# Designing a minibinder against arabinose 5-phosphate isomerase KdsD

The surface in play on bacterial KdsD is an exposed β-strand edge, with a loop leading into it, a glutamate-bearing helix on one side and more strand on the other. An 80-residue minibinder lies across it. All structures and binding changes here come from computation, and none has been measured.

Target sequence: MLIRSVKNVIAGRAVPAVAPWASIREAAEILEQFDIGALVVIDGSRLVGLLSERDVLRKVVGQGRAPDGAKVAETMTPDPVTVHEDDPLAEAIARMEAGHFRHLPVVDAAGTCTGLLSVRDIPAEYRVMYERFRELRGPSA

Starting binder: MKLIIEYYAKDAESVKVEVLIRLSSGSPARFYQLALVRDGRVTAEIEVRDGARIEEVRLTIRYKDGSEETVTVRPRVVSR

Folding the sequences together gives this model.
């Protein structure tokens, strides 16, 4: 059994963040700067949301809204499911599978966001387990 | 490109690295990560796309006694 923590996997990675009052155009430019499909939404020091590329496509572009006029707070997933940075990676994978999440914010004991886990971050030694979850559940529509 | 941050903070417990960049639109963007902290040595490597305009790198240092400090640092920039 491989035991790796979430902290070990996310160490050294930038976590792009936006304020909830930012425009979707600003958020899209941040997403373009990084090879990651989501941003954490931070109000002061508090994690308040998660904004994905899918959110932008479905809730802004697909609704005919201008990105300059749409706000992150109106588009994001509020109060997202998280994992603790000290949790086993297997727990994070289980939560991603259970909720069909491609991204999972990582927090510390104080609730401060310390990272963002993506399915792309799954280490090779865990890949068989993730692929089994995917095969049993099928892709989310 | 890669930003290398090295800093010494005696008794640091955790350090958040915030990077402010200027987007092509002229708008600011901010991102952060948890730095590695070992025996007061703070290190981080942050990868950004080439051509990003780095305006500020800021460390928020939380000490073991619960106090907090914010400092601005100059990262070393490494091109591929």
């Amino acid at each position: 059994m491989l035991i790796r923590s979430v902290k070990n996997v996310i160490a050294g990675r930038a976590v792009p963040a936006v304020a909830p009052w930012a425009s979707i155009r600003e958020a899209a430019e941040i997403l373009e700067q990084f090879d990651i499909g989501a941003l954490v939404v931070i109000d002061g020091s508090r994690l308040v949301g998660l904004l994905s590329e899918r959110d932008v496509l479905r809730k802004v572009v697909g609704q005919g809204r201008a990105p300059d006029g749409a706000k992150v707070a109106e588009t994001m997933t509020p109060d997202p499911v998280t994992v603790h940075e000290d949790d086993p990676l297997a727990e994070a994978i289980a939560r991603m599978e259970a909720g069909h999440f491609r991204h999972l914010p990582v927090v510390d004991a104080a609730g401060t966001c310390t990272g963002l886990l993506s399915v792309r971050d799954i280490p090779a030694e865990y890949r068989v387990m993730y692929e089994r979850f995917r095969e049993l559940r099928g892709p989310s529509a | 490109m890669k930003l290398i941050i090295e800093y010494y903070a005696k008794d640091a417990e955790s350090v958040k690295v915030e990077v402010l960049i200027r987007l092509s639109s002229g708008s600011p963007a901010r991102f952060y990560q948890l730095a590695l902290v070992r025996d007061g040595r703070v290190t981080a490597e942050i990868e950004v796309r080439d051509g990003a305009r780095i305006e500020e790198v800021r460390l928020t240092i939380r000490y073991k006694d619960g106090s907090e400090e914010t400092v601005t640092v100059r990262p070393r920039v490494v091109s591929r």

Binder Arg30 and Tyr32, on its third strand, make backbone hydrogen bonds with target Ala17 and Val15, pairing the two chains like strands in a sheet. Each mutant is built on the incumbent, the best design so far, and compared with it. Mutations always refer to the binder.

## The flanks of the interface

Should Ser25→Arg be made, recognition of the target is predicted to deteriorate. This loop serine hydrogen-bonds to target Glu29, so arginine might look like a ready salt bridge, but the mutant has no reliable placement on the target. Its length, or the target's own nearby Arg25, could be the trouble.

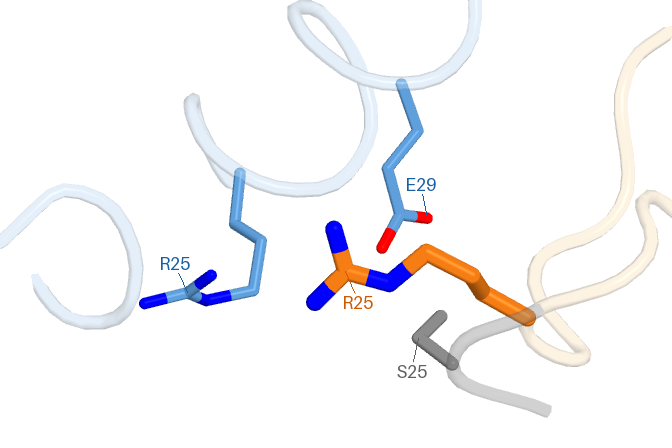
Ser25→Arg near target Arg25 and Glu29, with the old side chain gray, the new one orange and target residues blue. The close-ups each come from a single predicted structure, whose polar contacts are dashed; only those that persist from model to model count as bonds in the text.

The thing to know about Leu36→Tyr, Glu45→Asp, Ile46→Gly and Glu47→Leu together is that they weaken the predicted interaction. Leu36 rests against target Ala11, while the other three, on strand 5, only graze the target. Glycine could loosen that strand, but with no trustworthy complex I can't single out a cause.

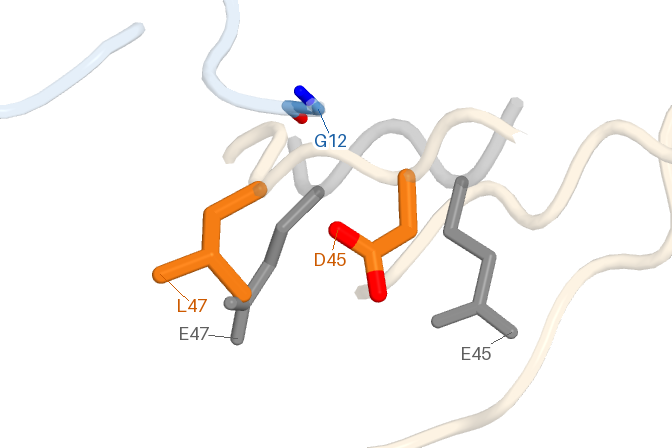
Glu45→Asp and Glu47→Leu, with target Gly12.

With Lys16→Phe in place, the binder is expected to underperform the incumbent. The lysine, on strand 2, has no lasting contact to lose, and the phenylalanine mutant can't be docked with confidence. The contacts leave this one unexplained.

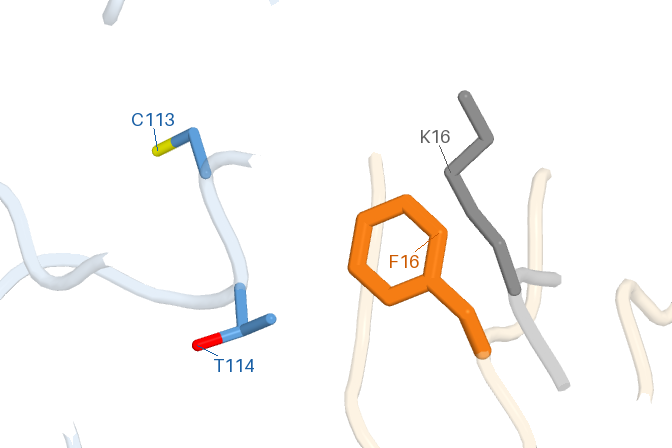
Lys16→Phe beside target Cys113 and Thr114.

Combining Leu23→Ile, Ser25→Thr, Leu36→Ile and Arg49→His produces looser predicted binding than the incumbent's. Leu23 and Ser25 engage target Glu29, Leu36 touches Ala11, and binder Arg49 reaches Glu32 and Gln33. Three of the swaps add branching next to the backbone and histidine shortens the reach, but the binding mode is too uncertain to say which matters.

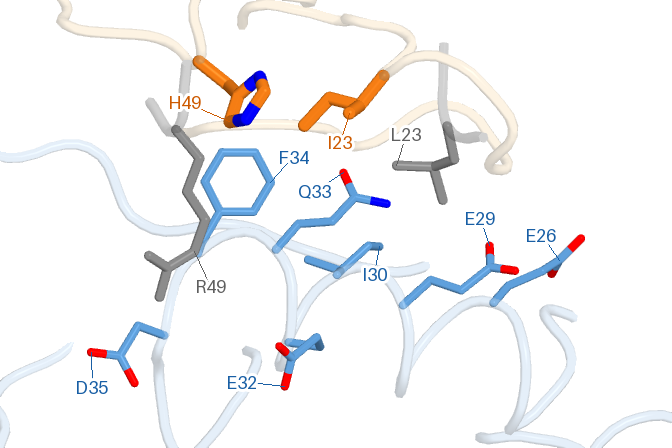
Leu23→Ile and Arg49→His, with target Glu26, Glu29, Ile30 and Glu32 through Asp35.

## The pairing strand and its neighbours

The way I see it, Tyr32→Ser is a predicted loss for binding. Besides its backbone pairing, the tyrosine lies against target Ala17, Ile42 and Cys113 and hydrogen-bonds to the Cys113 backbone. The serine mutant finds no convincing fit, plausibly because so small and polar a side chain leaves that greasy patch uncovered.

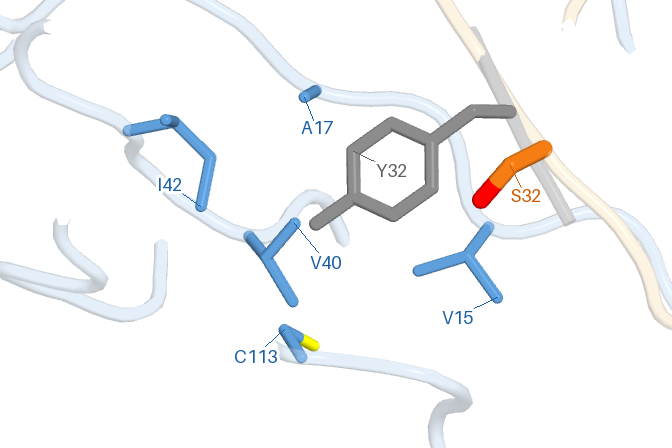
Tyr32→Ser among target Val15, Ala17, Val40, Ile42 and Cys113.

Make Leu34→Tyr, and modelled recognition deteriorates. The leucine, at the far end of strand 3, just brushes target Gly12, Glu85 and Thr114. A rigid ring may be hard to accommodate there, though the mutant's placement is too doubtful to show it.

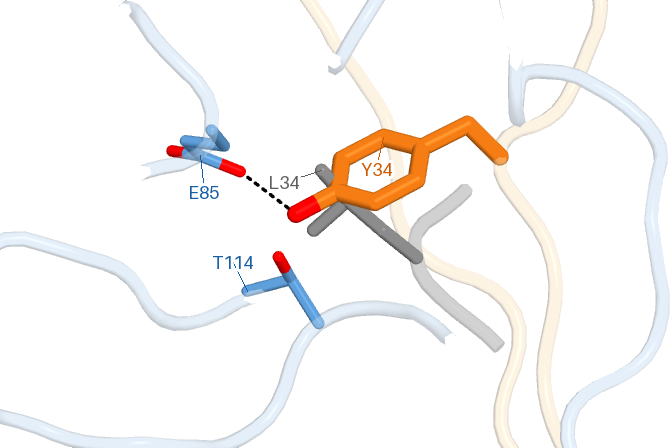
Leu34→Tyr near target Glu85 and Thr114.

The set Leu23→Val, Ser25→Thr, Phe31→Leu and Glu45→Asp weakens the computed interaction. It alters both residues that meet target Glu29 and removes the ring lying on target Ala14, Pro16 and Phe34. No dependable complex emerges, and the blame can't be divided.

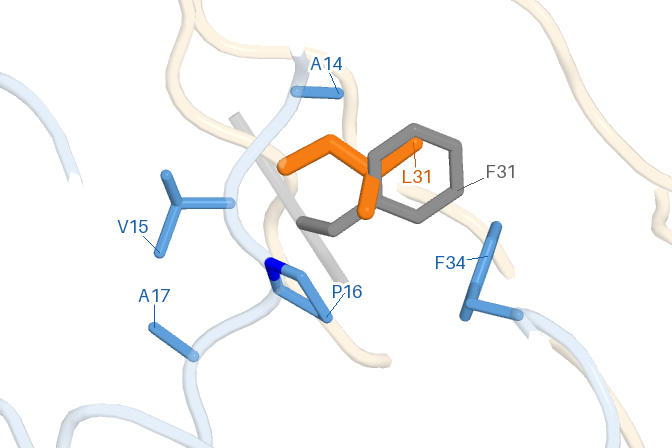
Phe31→Leu, with target Ala14 through Ala17 and Phe34.

With Leu23→Ile, Phe31→Trp, Gln33→Arg and Arg49→Glu in place, the binder underperforms the incumbent in the prediction. Binder Gln33 sits on the target's Gly12–Ala14 loop and hydrogen-bonds to its backbone, and arginine would bring a positive charge next to target Arg13. That and a bulkier ring at 31 are both suspects, but the mutant's position is unresolved.

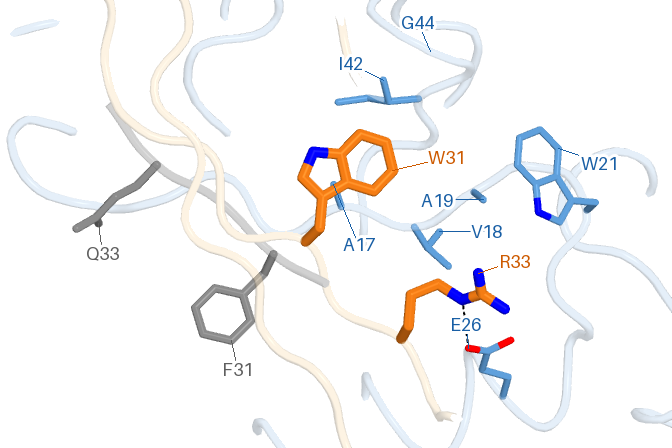
Phe31→Trp and Gln33→Arg, with target Ala17 through Ala19, Trp21, Glu26, Ile42 and Gly44.

Taken together, Lys16→Phe, Arg30→Trp, Phe31→Leu and Gln33→Met produce tighter predicted binding, and this mutant becomes the incumbent. Phe16 now leans on target Thr114. Trp30 keeps the backbone bond to target Ala17 and adds packing on Ala17 and Val18. Leu31 holds target Pro16 and Phe34 but lets go of Ala14, and Met33 covers the same loop as the glutamine without its hydrogen bonds. Elsewhere, binder Leu34 picks up target Ala11, while binder Ala29 leaves Ile30.

My inference is that more nonpolar contact outweighs the lost polar bonds, though no single mutation can take the credit. Phe16 fares badly on its own, so the background evidently matters.

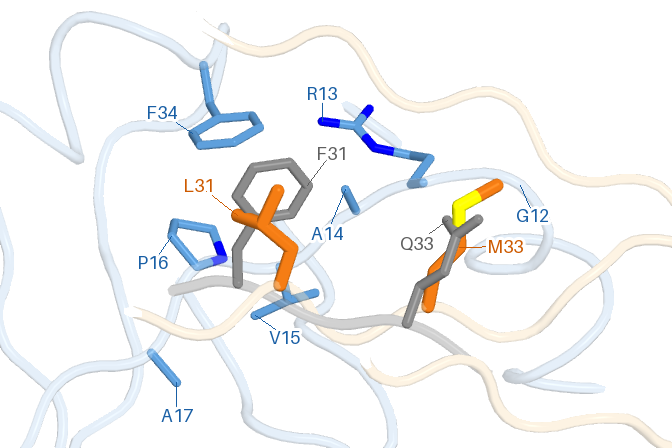
Gln33→Met and Phe31→Leu, with target Gly12 through Ala17 and Phe34.

I read Leu31→Val as a non-event for predicted binding, so leucine stays. Valine keeps target Phe34 and trades Pro16 for Ala14. Binder Trp30 loses its packing, while Phe16 gains target Thr112 and Ser25 bonds to Glu29. These shifts seem to cancel, leaving either aliphatic side chain acceptable.

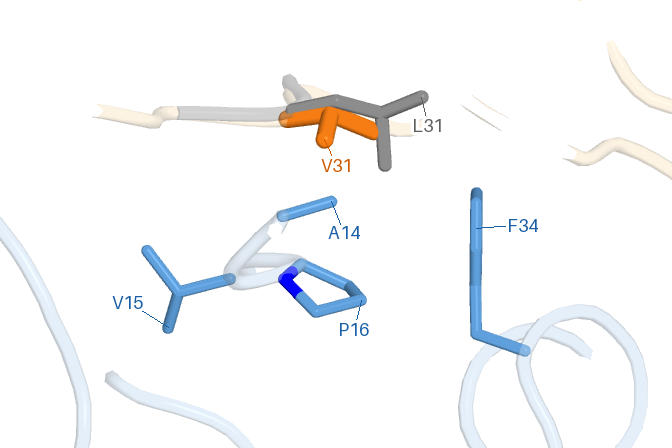
Leu31→Val against target Ala14, Val15, Pro16 and Phe34.

Should Leu23→Ile, Leu31→Gln, Met33→Gln and Leu36→Phe be made, predicted recognition deteriorates sharply. All four originals make contact: Leu23 with target Ile30, Leu31 with Pro16 and Phe34, Met33 with the loop, and Leu36 with Ala11 and Gly12. Turning two central residues polar is a reasonable suspect, but this mutant has no credible docking to check that against.

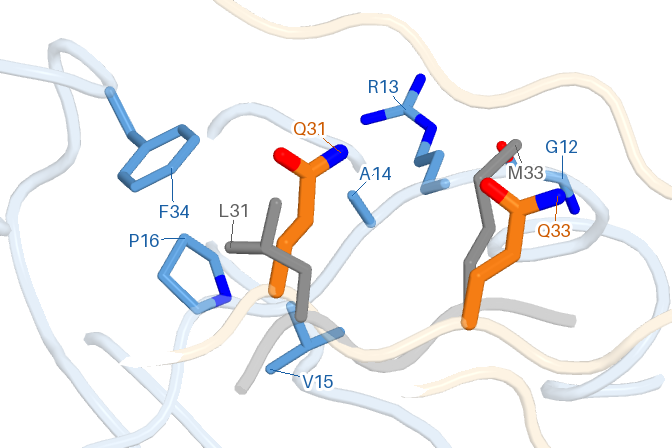
Met33→Gln and Leu31→Gln, with target Gly12 through Pro16 and Phe34.

## The loop beside the target helix

The thing to know about Arg49→Glu is that it weakens the modelled interaction. Glutamate still touches target Gln33, but the backbone hydrogen bond to it is gone. Binder Leu23 and Trp30 also lose their packing, and new bonds from Ser25 and Ser27 to target Glu29 apparently don't compensate. An acid may be unwelcome beside a helix that already carries Glu29 and Glu32.

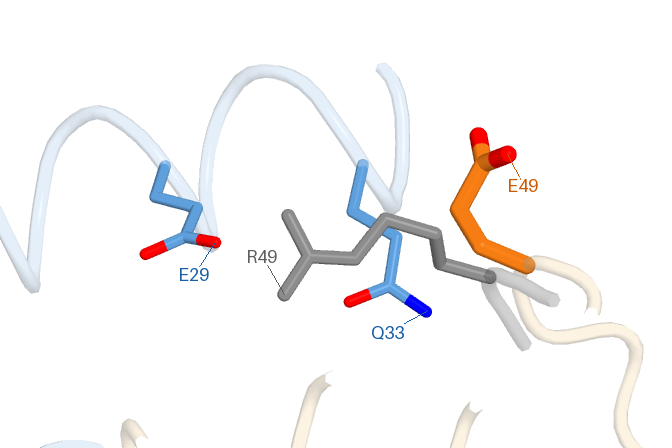
Arg49→Glu near target Glu29 and Gln33.

## Side chains along the paired strands

With Trp30→Gln in place, the binder is predicted to underperform the incumbent. The backbone bond to target Ala17 survives, but the packing on Ala17 and Val18 goes, and binder Leu34 slips off Thr114. A few contacts appear on the helix side. The broad indole probably adds something to strand pairing that glutamine can't supply.

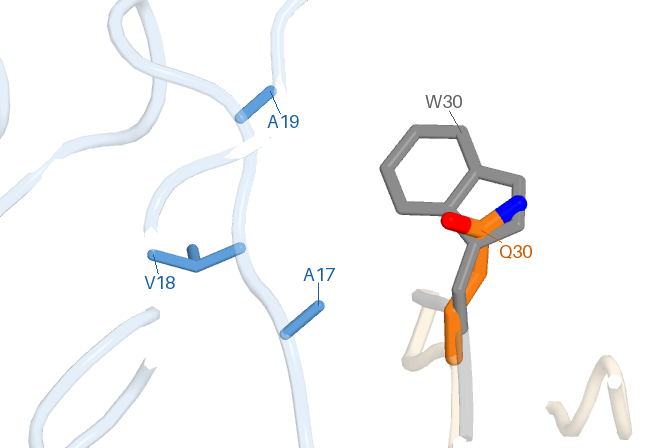
Trp30→Gln over target Ala17, Val18 and Ala19.

Compared with the incumbent, Tyr32→Leu produces much tighter computed binding, and it is carried forward. The backbone bond to target Val15 remains. Where tyrosine reaches across Ala17 to Ile42, leucine settles on Val15 and Ala17, and binder Phe16 gains target Thr112. Given the serine result, I infer that this spot suits a hydrophobe compact enough to sit right on the strand.

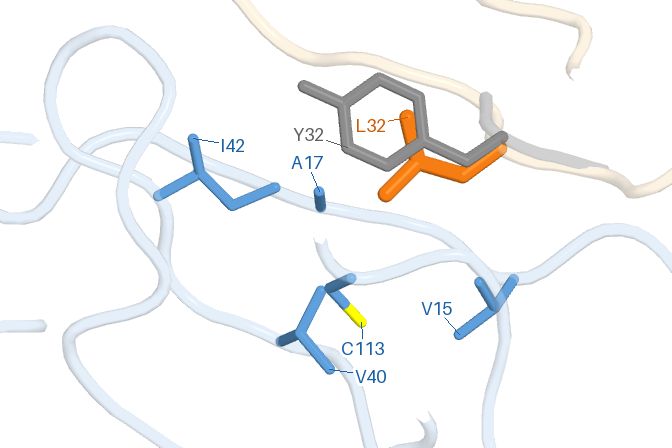
Tyr32→Leu among target Val15, Ala17, Val40, Ile42 and Cys113.

As I see it, Met33→Trp is a large predicted loss for binding. Tryptophan touches the same target Gly12, Arg13 and Ala14, and the only contact lost is binder Leu23 on target Ile30. That hardly explains the size of the drop. Perhaps flexible methionine follows the loop better than a stiff ring does.

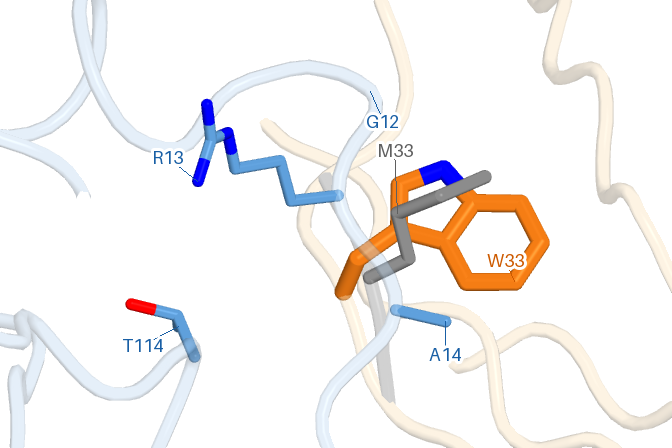
Met33→Trp, with target Gly12, Arg13, Ala14 and Thr114.

Introduce Phe16→Val, Met33→Lys, Leu34→Met and Ile46→Val, and recognition is expected to deteriorate badly. Val16 keeps target Thr114 but loses Thr112 and Cys113. Lys33 still covers the loop, now with a positive charge by target Arg13. Met34 retains target Lys7 and Thr114 but gives up Ile10 and a backbone bond to Gly12, and Val46 falls short of Ala14. Binder Pro28 and Leu36 lose contacts too, so the damage looks widely spread.

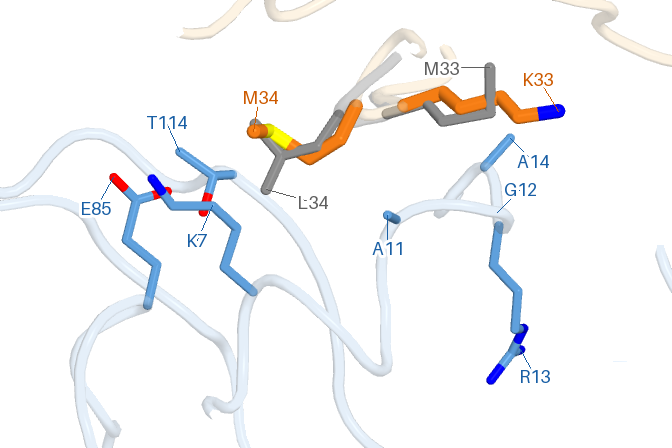
Leu34→Met and Met33→Lys, with target Lys7, Ala11 through Ala14, Glu85 and Thr114.

Together, Leu31→Ala, Leu32→Asp, Leu36→Ser and Glu47→Gln weaken the predicted interaction. The binder also sits differently. Ala31 reaches only target Phe34, while Asp32 loses the leucine's packing and pairs with target Ala17 instead of Val15. Ser36 makes no steady contact, and Gln47 remains marginal. Removing three leucines may leave too little to hold the strands in register.

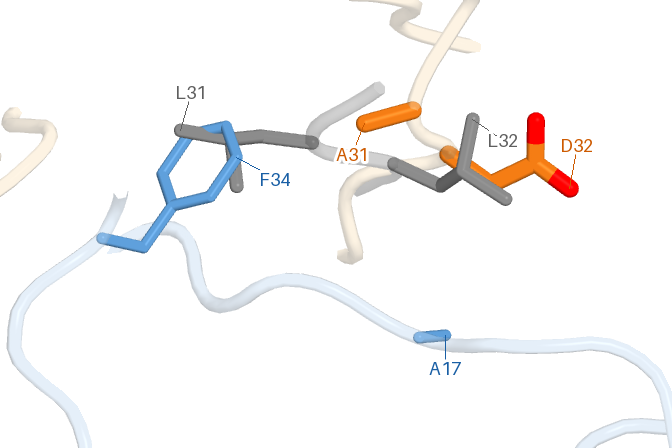
Leu32→Asp and Leu31→Ala near target Ala17 and Phe34, with the old binder laid onto the new pose.

With Leu32→Trp in place, the binder falls far behind the incumbent in predicted binding. The backbone bond to target Val15 persists, but the ring moves out to Ile42 and Cys113, abandoning the packing on Val15 and Ala17. Binder Phe16 loses target Thr112 and Cys113, so tryptophan may be crowding its own neighbour out.

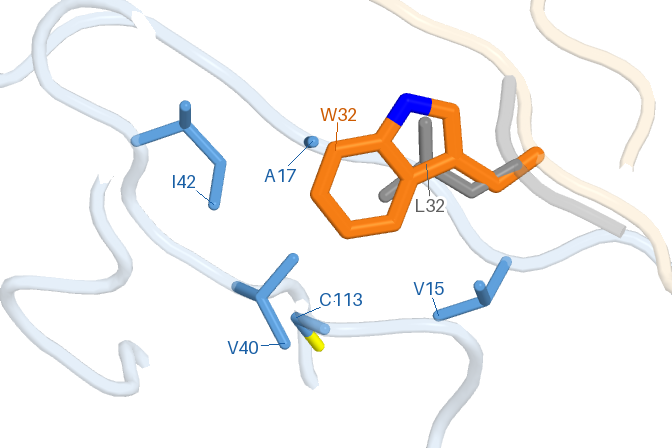
Leu32→Trp among target Val15, Ala17, Val40, Ile42 and Cys113.

## What this surface wants

The best design overall carries Lys16→Phe, Arg30→Trp, Phe31→Leu, Tyr32→Leu and Gln33→Met. It is predicted to bind far better than the start, with a confidently modelled interface.

Final binder: MKLIIEYYAKDAESVFVEVLIRLSSGSPAWLLMLALVRDGRVTAEIEVRDGARIEEVRLTIRYKDGSEETVTVRPRVVSR

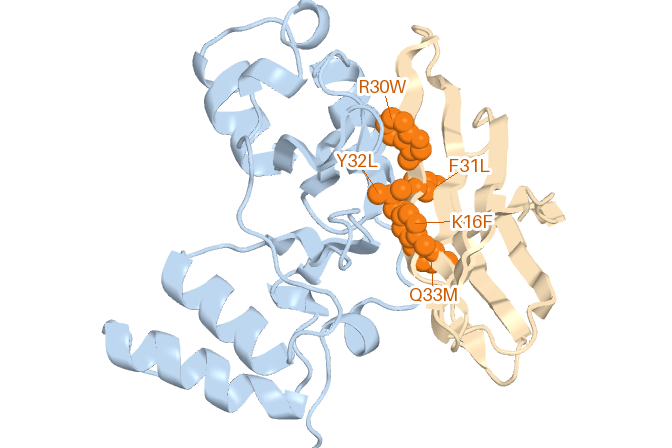
The whole final complex, target pale blue and binder pale orange, with side chains that differ from the start as orange spheres.

The predictions favor a binder strand running from 30 to 34, hydrogen-bonded through its backbone to target Ala17, Val15 and Gly12 and lined with nonpolar side chains. Single mutations give the clearest preferences: tryptophan over glutamine at 30, leucine or valine at 31, and methionine over tryptophan at 33. Position 32 favors leucine, snug on target Val15 and Ala17, over either larger aromatic, and serine there trails tyrosine.

Around that core, the favored design has Phe16 on target Thr112–Thr114, helpful only in context if at all, and keeps Leu23, Leu34 and Leu36 as packing residues. Polar contacts sit at the rim, with binder Ser25 and Arg49 against the helix and the untested Arg62 forming salt bridges to target Glu85 and Asp108.

The predictions argue against tryptophan at 32 or 33, tyrosine at 34, arginine at 25, glutamate at 49, and making several of the central hydrophobes polar at once.